User: What surface does this minibinder cover on its target, a cyclodeaminase/cyclohydrolase family protein from unclassified Caldilineaceae?

Target: MIARSVGSLPPSLNSFQSIPTAAFLDALASREPVPGGGTAAAVTGSHGTALLCMVLNLTVGRRRFQRHDGILRPIQQRLEASRLELLNLADQDAAAYAEVDRCLKLSAHDPSARAVRRAELDRALHTAATVPLQVADTCRGVLGDTWEVANRGNRTVLSDVMVGTHLLLAAVHSSNVNVHVNLCMATPGAEQQALAADIAACIKDAVRFSSRTLDRCTERMDQSR

Starting binder: MKELKELFSQFEKSEDKDAEEAFEYIWQLRQLYEEIASSSSPEEEEAFSELIAKYLDDLIEYL

Predicted structure:
Amino acid sequence: MIARSVGSLPPSLNSFQSIPTAAFLDALASREPVPGGGTAAAVTGSHGTALLCMVLNLTVGRRRFQRHDGILRPIQQRLEASRLELLNLADQDAAAYAEVDRCLKLSAHDPSARAVRRAELDRALHTAATVPLQVADTCRGVLGDTWEVANRGNRTVLSDVMVGTHLLLAAVHSSNVNVHVNLCMATPGAEQQALAADIAACIKDAVRFSSRTLDRCTERMDQSR
Amino acid sequence: MKELKELFSQFEKSEDKDAEEAFEYIWQLRQLYEEIASSSSPEEEEAFSELIAKYLDDLIEYL
Repeated sequence: MIARSVGSLPPSLNSFQSIPTAAFLDALASREPVPGGGTAAAVTGSHGTALLCMVLNLTVGRRRFQRHDGILRPIQQRLEASRLELLNLADQDAAAYAEVDRCLKLSAHDPSARAVRRAELDRALHTAATVPLQVADTCRGVLGDTWEVANRGNRTVLSDVMVGTHLLLAAVHSSNVNVHVNLCMATPGAEQQALAADIAACIKDAVRFSSRTLDRCTERMDQSR
Repeated sequence: MKELKELFSQFEKSEDKDAEEAFEYIWQLRQLYEEIASSSSPEEEEAFSELIAKYLDDLIEYL
């Protein structure tokens, strides 16, 4: 859920999608608790996805490649959706991180106040870990589609498939860091173990998918005269 | 259980507690919990989780 500025939060906290790149980077580099590494990972994944979308836009619907439309057009549709979802997750990450920061600062002078802060923190940390997991899972899904783009896509832009694949893999690895940062402050238990297992599975798939895609890109590029 | 208490005791005895050191102990406590919990009964696991939560509450004061 993207929070828009309607009298409650500064637009920069809720709408990083609508600001210039330089303004986003200034915010990321600032001393403010948001945006942070999780937001950066989601935006990185959206860049990688956009490069794949570009390759598909240069391939799908072109007479030269029409035999591939049956396979690539569904992929094009999924990647367009994934690109937008990753931008939404960037906004959600900033909101979730801000809530953890608020909870960390709650007063805990007596046992009752400590119990309240612990409960609020565990709730906020769970949400904050779920967002980077969703970033990683979305990026993993895009990476699963990249081989077909590498295999069938417009040869003149296969380097952009490779760049996009590297950015998506970086987003998955970066999201893993953010999942574990949130988990390490939460009360341990089965919920945290499940999230840790889910992100580990995302990394395993992402590494495997990216490797085969990069190999295919190299093969096709070496085949060119 | 004893390993968790010993680890936290090391933090309590540290001379210059700060956010950086507290964060390091948070990571170590979590890693140790994962190692211990995998071979523990449900009752033991719940006790470890409660103890870790108490230590986490103390550690976050330094963040």

Model: Its second and third helices cover a largely nonpolar helix end and loop, around target C184, M185 and P188, and a neighboring basic patch of R114, R117 and R118. All structures and binding effects here are computed, with no experimental measurements behind them. Residues numbered above 100 are the target's; the rest are the binder's. Each step is compared with the incumbent, the best design so far.

User: The first step is R30->K + A37->D + E45->R. In helix 2, R30 hydrogen-bonds to the target's L183 backbone and rests against L183, C184, P188 and Q192. A37 and E45 only graze Q193. What happens?

Model: The step is predicted to destabilize the complex, and no reliable pose emerges. Lysine may fit differently from arginine, but the other replacements also alter charge, leaving the cause open.

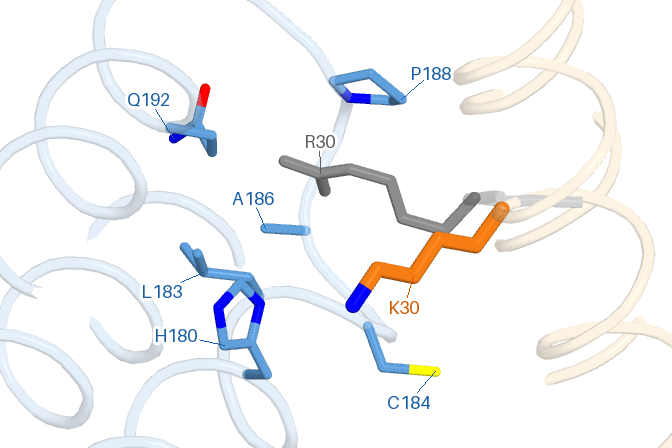
R30->K near target L183, C184 and P188, with the old side chain gray, the new one orange and target residues blue. Throughout, dashed lines are the polar contacts of just the one model drawn; the text counts only contacts that most of the models share.

User: What about F23->I + A53->S? F23 in helix 2 touches target C184, and A53 in helix 3 touches T187.

Model: This is a poorer predicted binder, with an uncertain placement. A smaller side chain at 23 and a polar one at 53 could each weaken nonpolar packing.

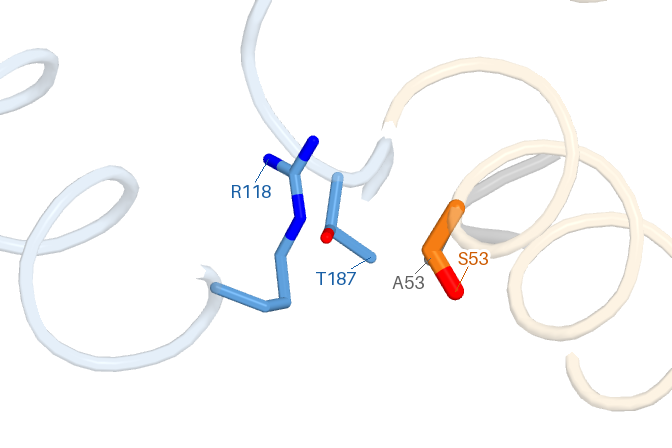
A53->S near target R118 and T187.

User: And L56->N + D58->F? In helix 3, L56 lies against target M185, while D58 forms a salt bridge with R114.

Model: The pair is predicted to destabilize the complex greatly, leaving no dependable pose. Asparagine may be too polar for the methionine, and phenylalanine cannot form a salt bridge, though neither effect is isolated.

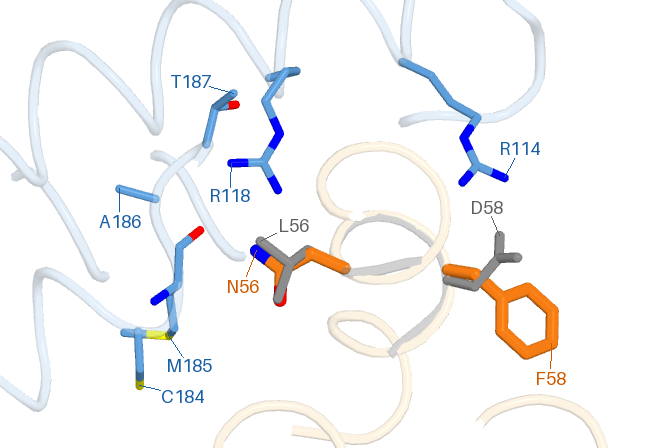
L56->N + D58->F laid onto the incumbent's pose, near target R114 and M185.

User: How about W27->Y + R30->N + E61->Q? W27 covers target H180 and C184, R30 bonds to the L183 backbone, and E61 pairs with R117.

Model: The result is a much poorer predicted binder that cannot be placed confidently. Neutralizing E61 removes a charge pair, which may matter, but the helix 2 replacements could contribute.

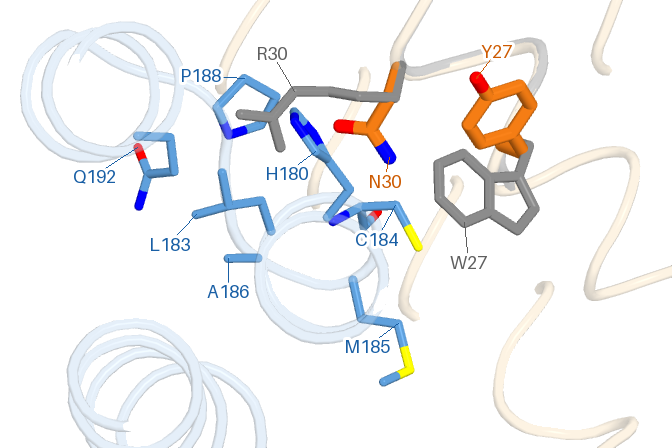
W27->Y + R30->N laid onto the incumbent's pose, near target H180, L183 and C184.

User: What of I26->M + E34->F + E45->A? I26 contacts target C184 and M185, E34 has no steady partner, and E45 brushes Q193.

Model: Together they are predicted to stabilize the complex greatly, and this becomes the incumbent. M26 keeps both partners, F34 packs against Q193, and A45 makes no lasting contact. Elsewhere, F23 gains M185, L56 gains A186, R30 moves its hydrogen bond to H180, and I60 loses R117. A flexible methionine and a new aromatic contact plausibly improve the fit, but the credit is shared.

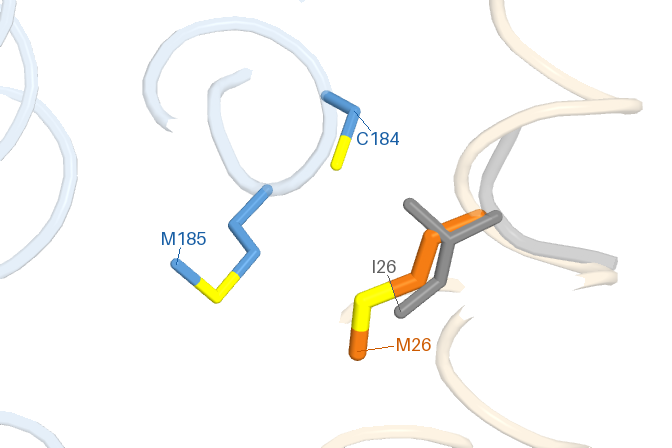
I26->M beside target C184 and M185.

User: Next is A53->L + D57->S + I60->V, in helix 3. A53 meets target T187 and I60 meets L104. D57 has a backbone hydrogen bond with R117, plus packing and a salt bridge with R118.

Model: This makes a far poorer predicted binder, without a trustworthy pose. Crowding at 53, lost charge at 57 and shorter reach at 60 are all possible causes.

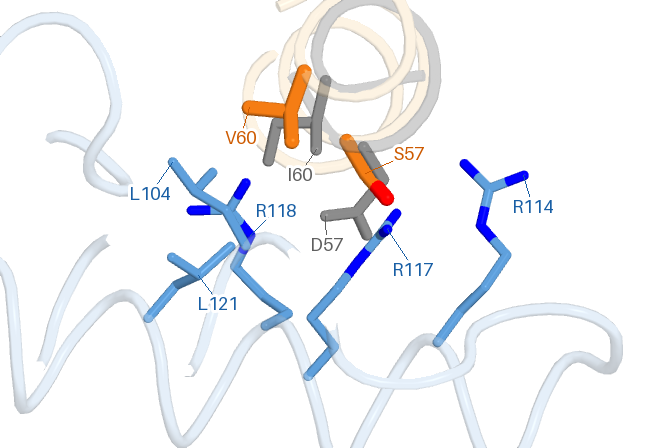
D57->S + I60->V laid onto the incumbent's pose, near target L104, R117 and R118.

User: And S49->D + D58->E? S49, in helix 3, hydrogen-bonds to the target's P188 backbone, and D58 pairs with R114.

Model: These are predicted to destabilize the complex severely, and the pose is unresolved. Glutamate retains the charge, so suspicion falls more on aspartate, which cannot donate a hydrogen bond as serine's hydroxyl can.

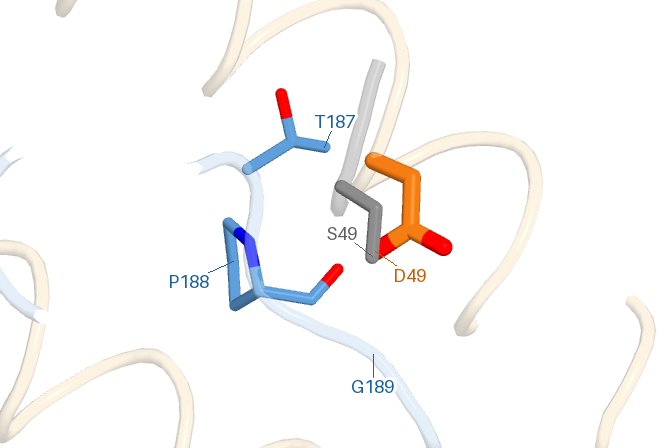
S49->D laid onto the incumbent's pose, near target T187, P188 and G189.

User: What does K54->L + I60->Q do? K54 skims target R114, and I60 rests on L104.

Model: It gives a poorer predicted binder. L54 still skims R114, while Q60 trades L104 for a hydrogen bond to R118. D57 stops packing against R118, though F23 gains contact with V181 and C184. The new polar bond may not repay the lost hydrophobic contact.

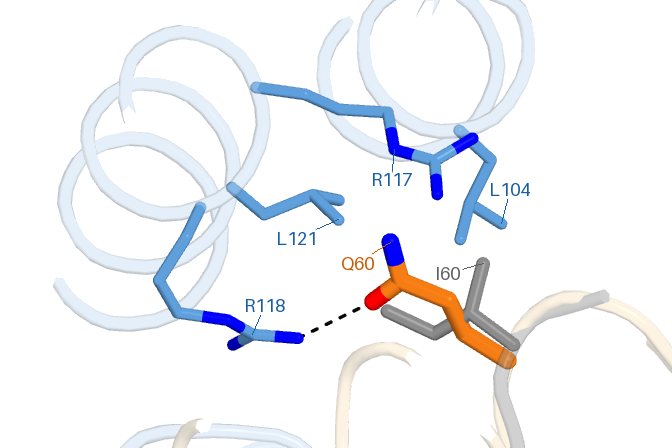
I60->Q among target L104, R117, R118 and L121.

User: How does Y33->M + I60->A fare? Y33 in helix 2 lies on target P188, and I60 on L104.

Model: The complex is predicted to be strongly destabilized, with no convincing pose. Aromatic rings suit proline's surface, and alanine is probably too short to reach L104, so either loss could matter.

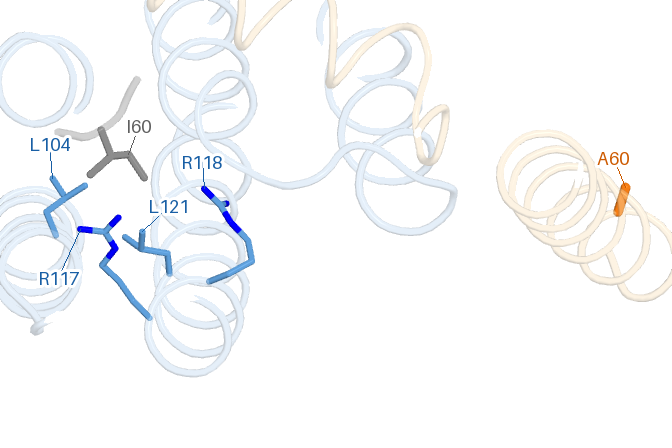
I60->A laid onto the incumbent's pose, near target L104 and L121.

User: What about W27->M + R30->N? W27 now touches target H180, V181 and C184. R30 hydrogen-bonds to H180 and contacts L183 and C184.

Model: This is a better predicted binder and takes over as incumbent. M27 and N30 keep only C184, while F23 gains contact with V181 and C184, and F34 reaches Q192. Smaller side chains may let helix 2 settle more comfortably. Asparagine at 30 also appears in the fourth step, so its effect seems to depend on the surrounding residues.

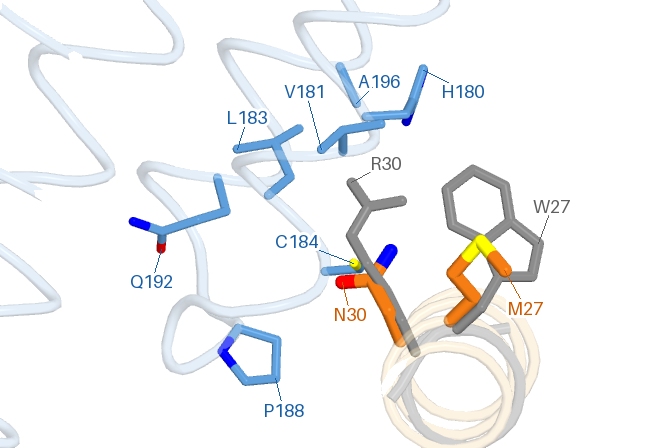
W27->M + R30->N near target H180, V181 and C184.

User: And I60->R + E61->Y? I60 currently touches target L104 and R117, and E61 forms a salt bridge with R117.

Model: A large destabilization of the complex is predicted, and the placement is unreliable. Adding a positive charge while removing a negative one probably suits this arginine-rich patch badly.

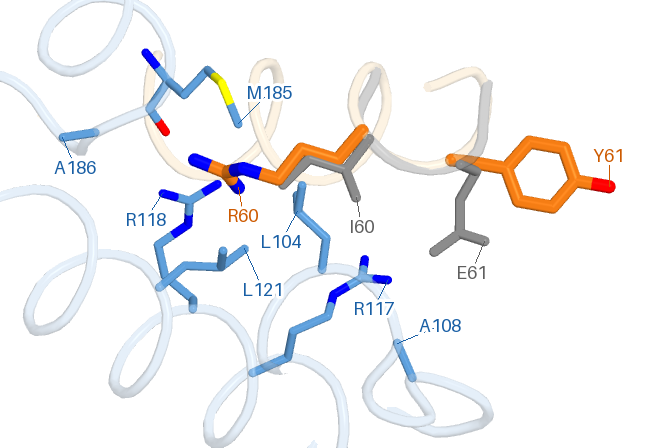
I60->R + E61->Y laid onto the incumbent's pose, near target L104, R117 and R118.

User: What happens with F34->Y + D58->K? F34 lies against target Q192 and Q193, and D58 pairs with R114.

Model: Predicted binding is essentially unchanged, so the incumbent stays. Y34 keeps only Q193, K58 has no steady partner, and Y33 loses a contact with G189. The R114 salt bridge may contribute little, unless tyrosine offsets its loss.

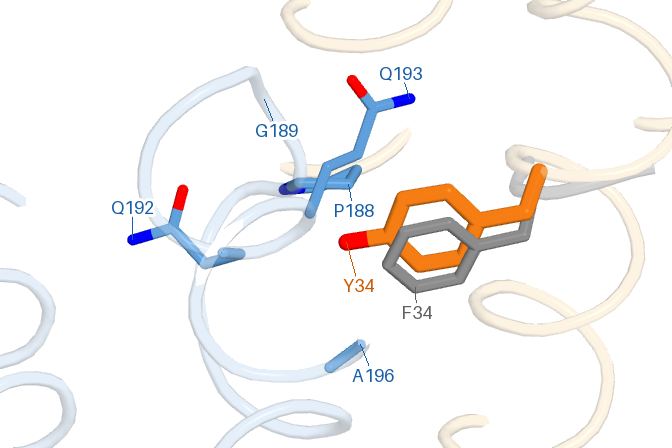
F34->Y near target P188, Q192 and Q193.

User: How about K54->Y + L56->E? K54 grazes target R114, while L56 contacts R118 and M185.

Model: That is a much poorer predicted binder. Y54 still only grazes R114, and E56 keeps M185 while forming a salt bridge with R118. I60 gains L121, and F34 loses Q192. Placing a carboxylate against methionine may cost more than the bridge returns.

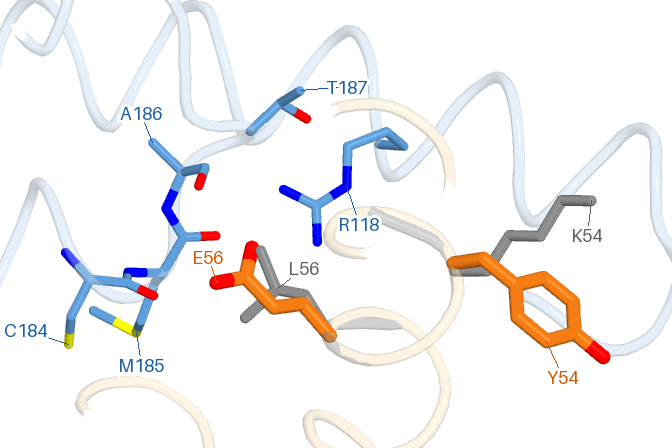
K54->Y + L56->E near target R118 and M185.

User: And F34->Y + I60->M? F34 touches target Q192 and Q193, and I60 touches L104 and R117.

Model: These replacements are predicted to destabilize the complex. Y34 packs against P188 and Q193 and hydrogen-bonds to the G189 and Q193 backbones. M60 shifts to M185, and D57 loses its backbone bond with R117. Since tyrosine is tolerated alongside K58, methionine's departure from L104 is the likelier problem.

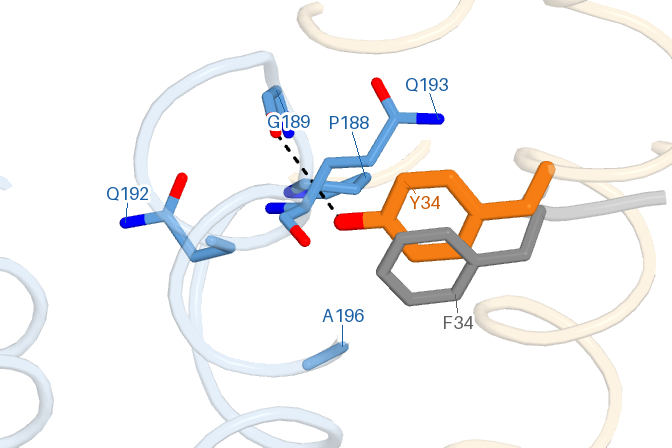
F34->Y beside target P188, G189 and Q193.

User: What of F34->Y + I52->V? F34 has those same glutamine partners, and I52 in helix 3 rests on target P188.

Model: The combination is predicted to stabilize the complex and becomes the incumbent. Y34 contacts P188 and Q193 and hydrogen-bonds to the G189 backbone. V52 keeps P188, while Y33 loses G189. Valine may leave room for tyrosine around the loop. Tyrosine brings no net gain in its other pairings, so it cannot be credited alone.

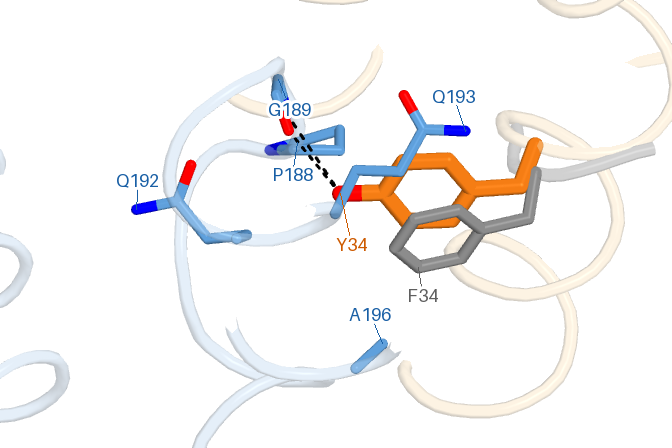
F34->Y near target P188, G189, Q192 and Q193.

User: How does A53->L + D57->P do? A53 sits against target T187, and D57 engages R117 and R118.

Model: It yields a far poorer predicted binder with no credible pose. Proline removes the charge and tends to disrupt helices. Leucine may also crowd T187, though both steps containing it replace D57 too.

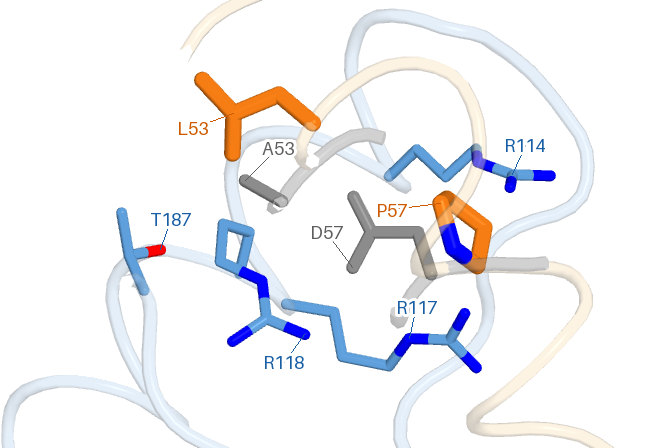
A53->L + D57->P laid onto the incumbent's pose, near target R117, R118 and T187.

User: And F8->Y + D58->K? F8 in helix 1 has no steady target contact, and D58 pairs with target R114.

Model: The predicted stability of the complex is about the same, and the incumbent remains. Neither new residue holds a target contact. This again suggests the R114 bridge is dispensable, perhaps because water competes for it.

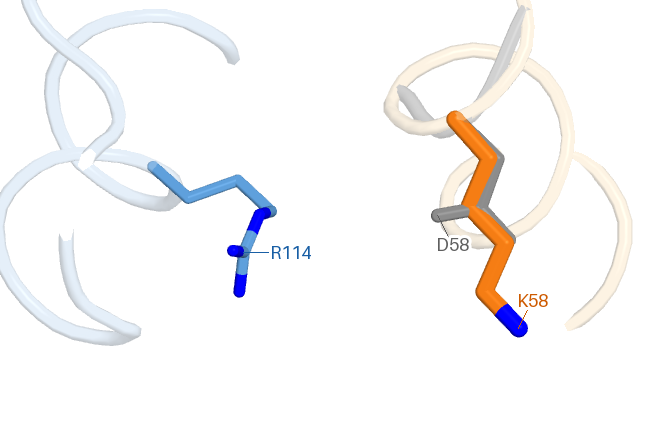
D58->K near target R114.

User: What about L56->F + E61->L? L56 packs against target M185, and E61 pairs with R117.

Model: They are predicted to destabilize the complex substantially. F56 spreads across C184, M185 and A186, while L61 hardly reaches R117. The broader contact may not compensate for the lost salt bridge, or the ring may be too bulky.

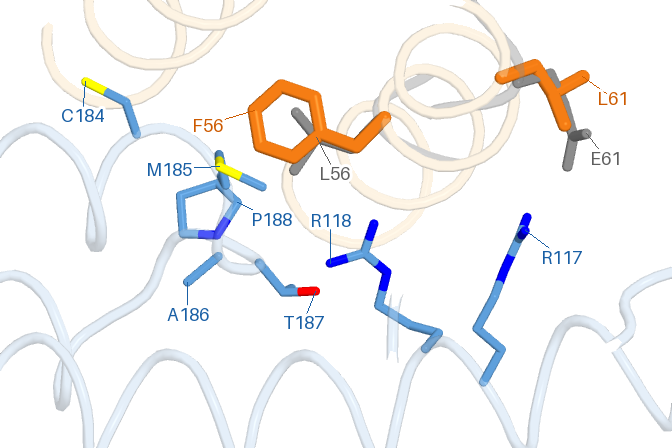
L56->F + E61->L near target R117, C184, M185 and A186.

User: Which design comes out best overall?

Model: The incumbent from step fifteen is a far better predicted binder than the start, with a confidently modelled interface. It carries I26->M + W27->M + R30->N + E34->Y + E45->A + I52->V.

Final binder: MKELKELFSQFEKSEDKDAEEAFEYMMQLNQLYYEIASSSSPEEAEAFSELVAKYLDDLIEYL

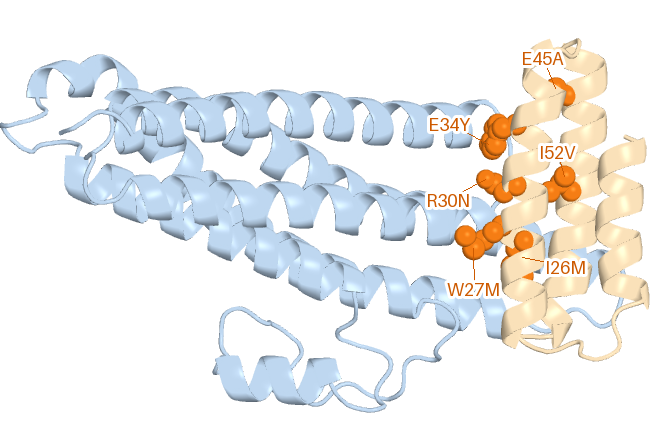
The whole final complex, with the target pale blue, the binder pale orange and side chains differing from the start as orange spheres.

User: What does this target want from a binder?

Model: The predictions favor nonpolar cover over target V181, C184 and M185, supplied by binder F23, M26, M27 and L56. Beside them, the compact, polar N30 hydrogen-bonds to the L183 backbone in the final model. Around the target's T187 to G189 loop, they favor aromatic rings at 33 and 34, valine at 52, a small alanine at 53, and hydroxyls on S49 and Y34 for backbone hydrogen bonds. At the basic patch, they favor acidic D57 and E61 facing R118 and R117, with isoleucine at 60 against L104. Position 58 looks more permissive, since it tolerates lysine.

The predictions argue against polar or bulky replacements at 56, aspartate at 49, removing the acids at 57 or 61, and exchanging I60 for smaller, polar or more flexible residues. Every step combines replacements, so these preferences remain inferences about individual positions.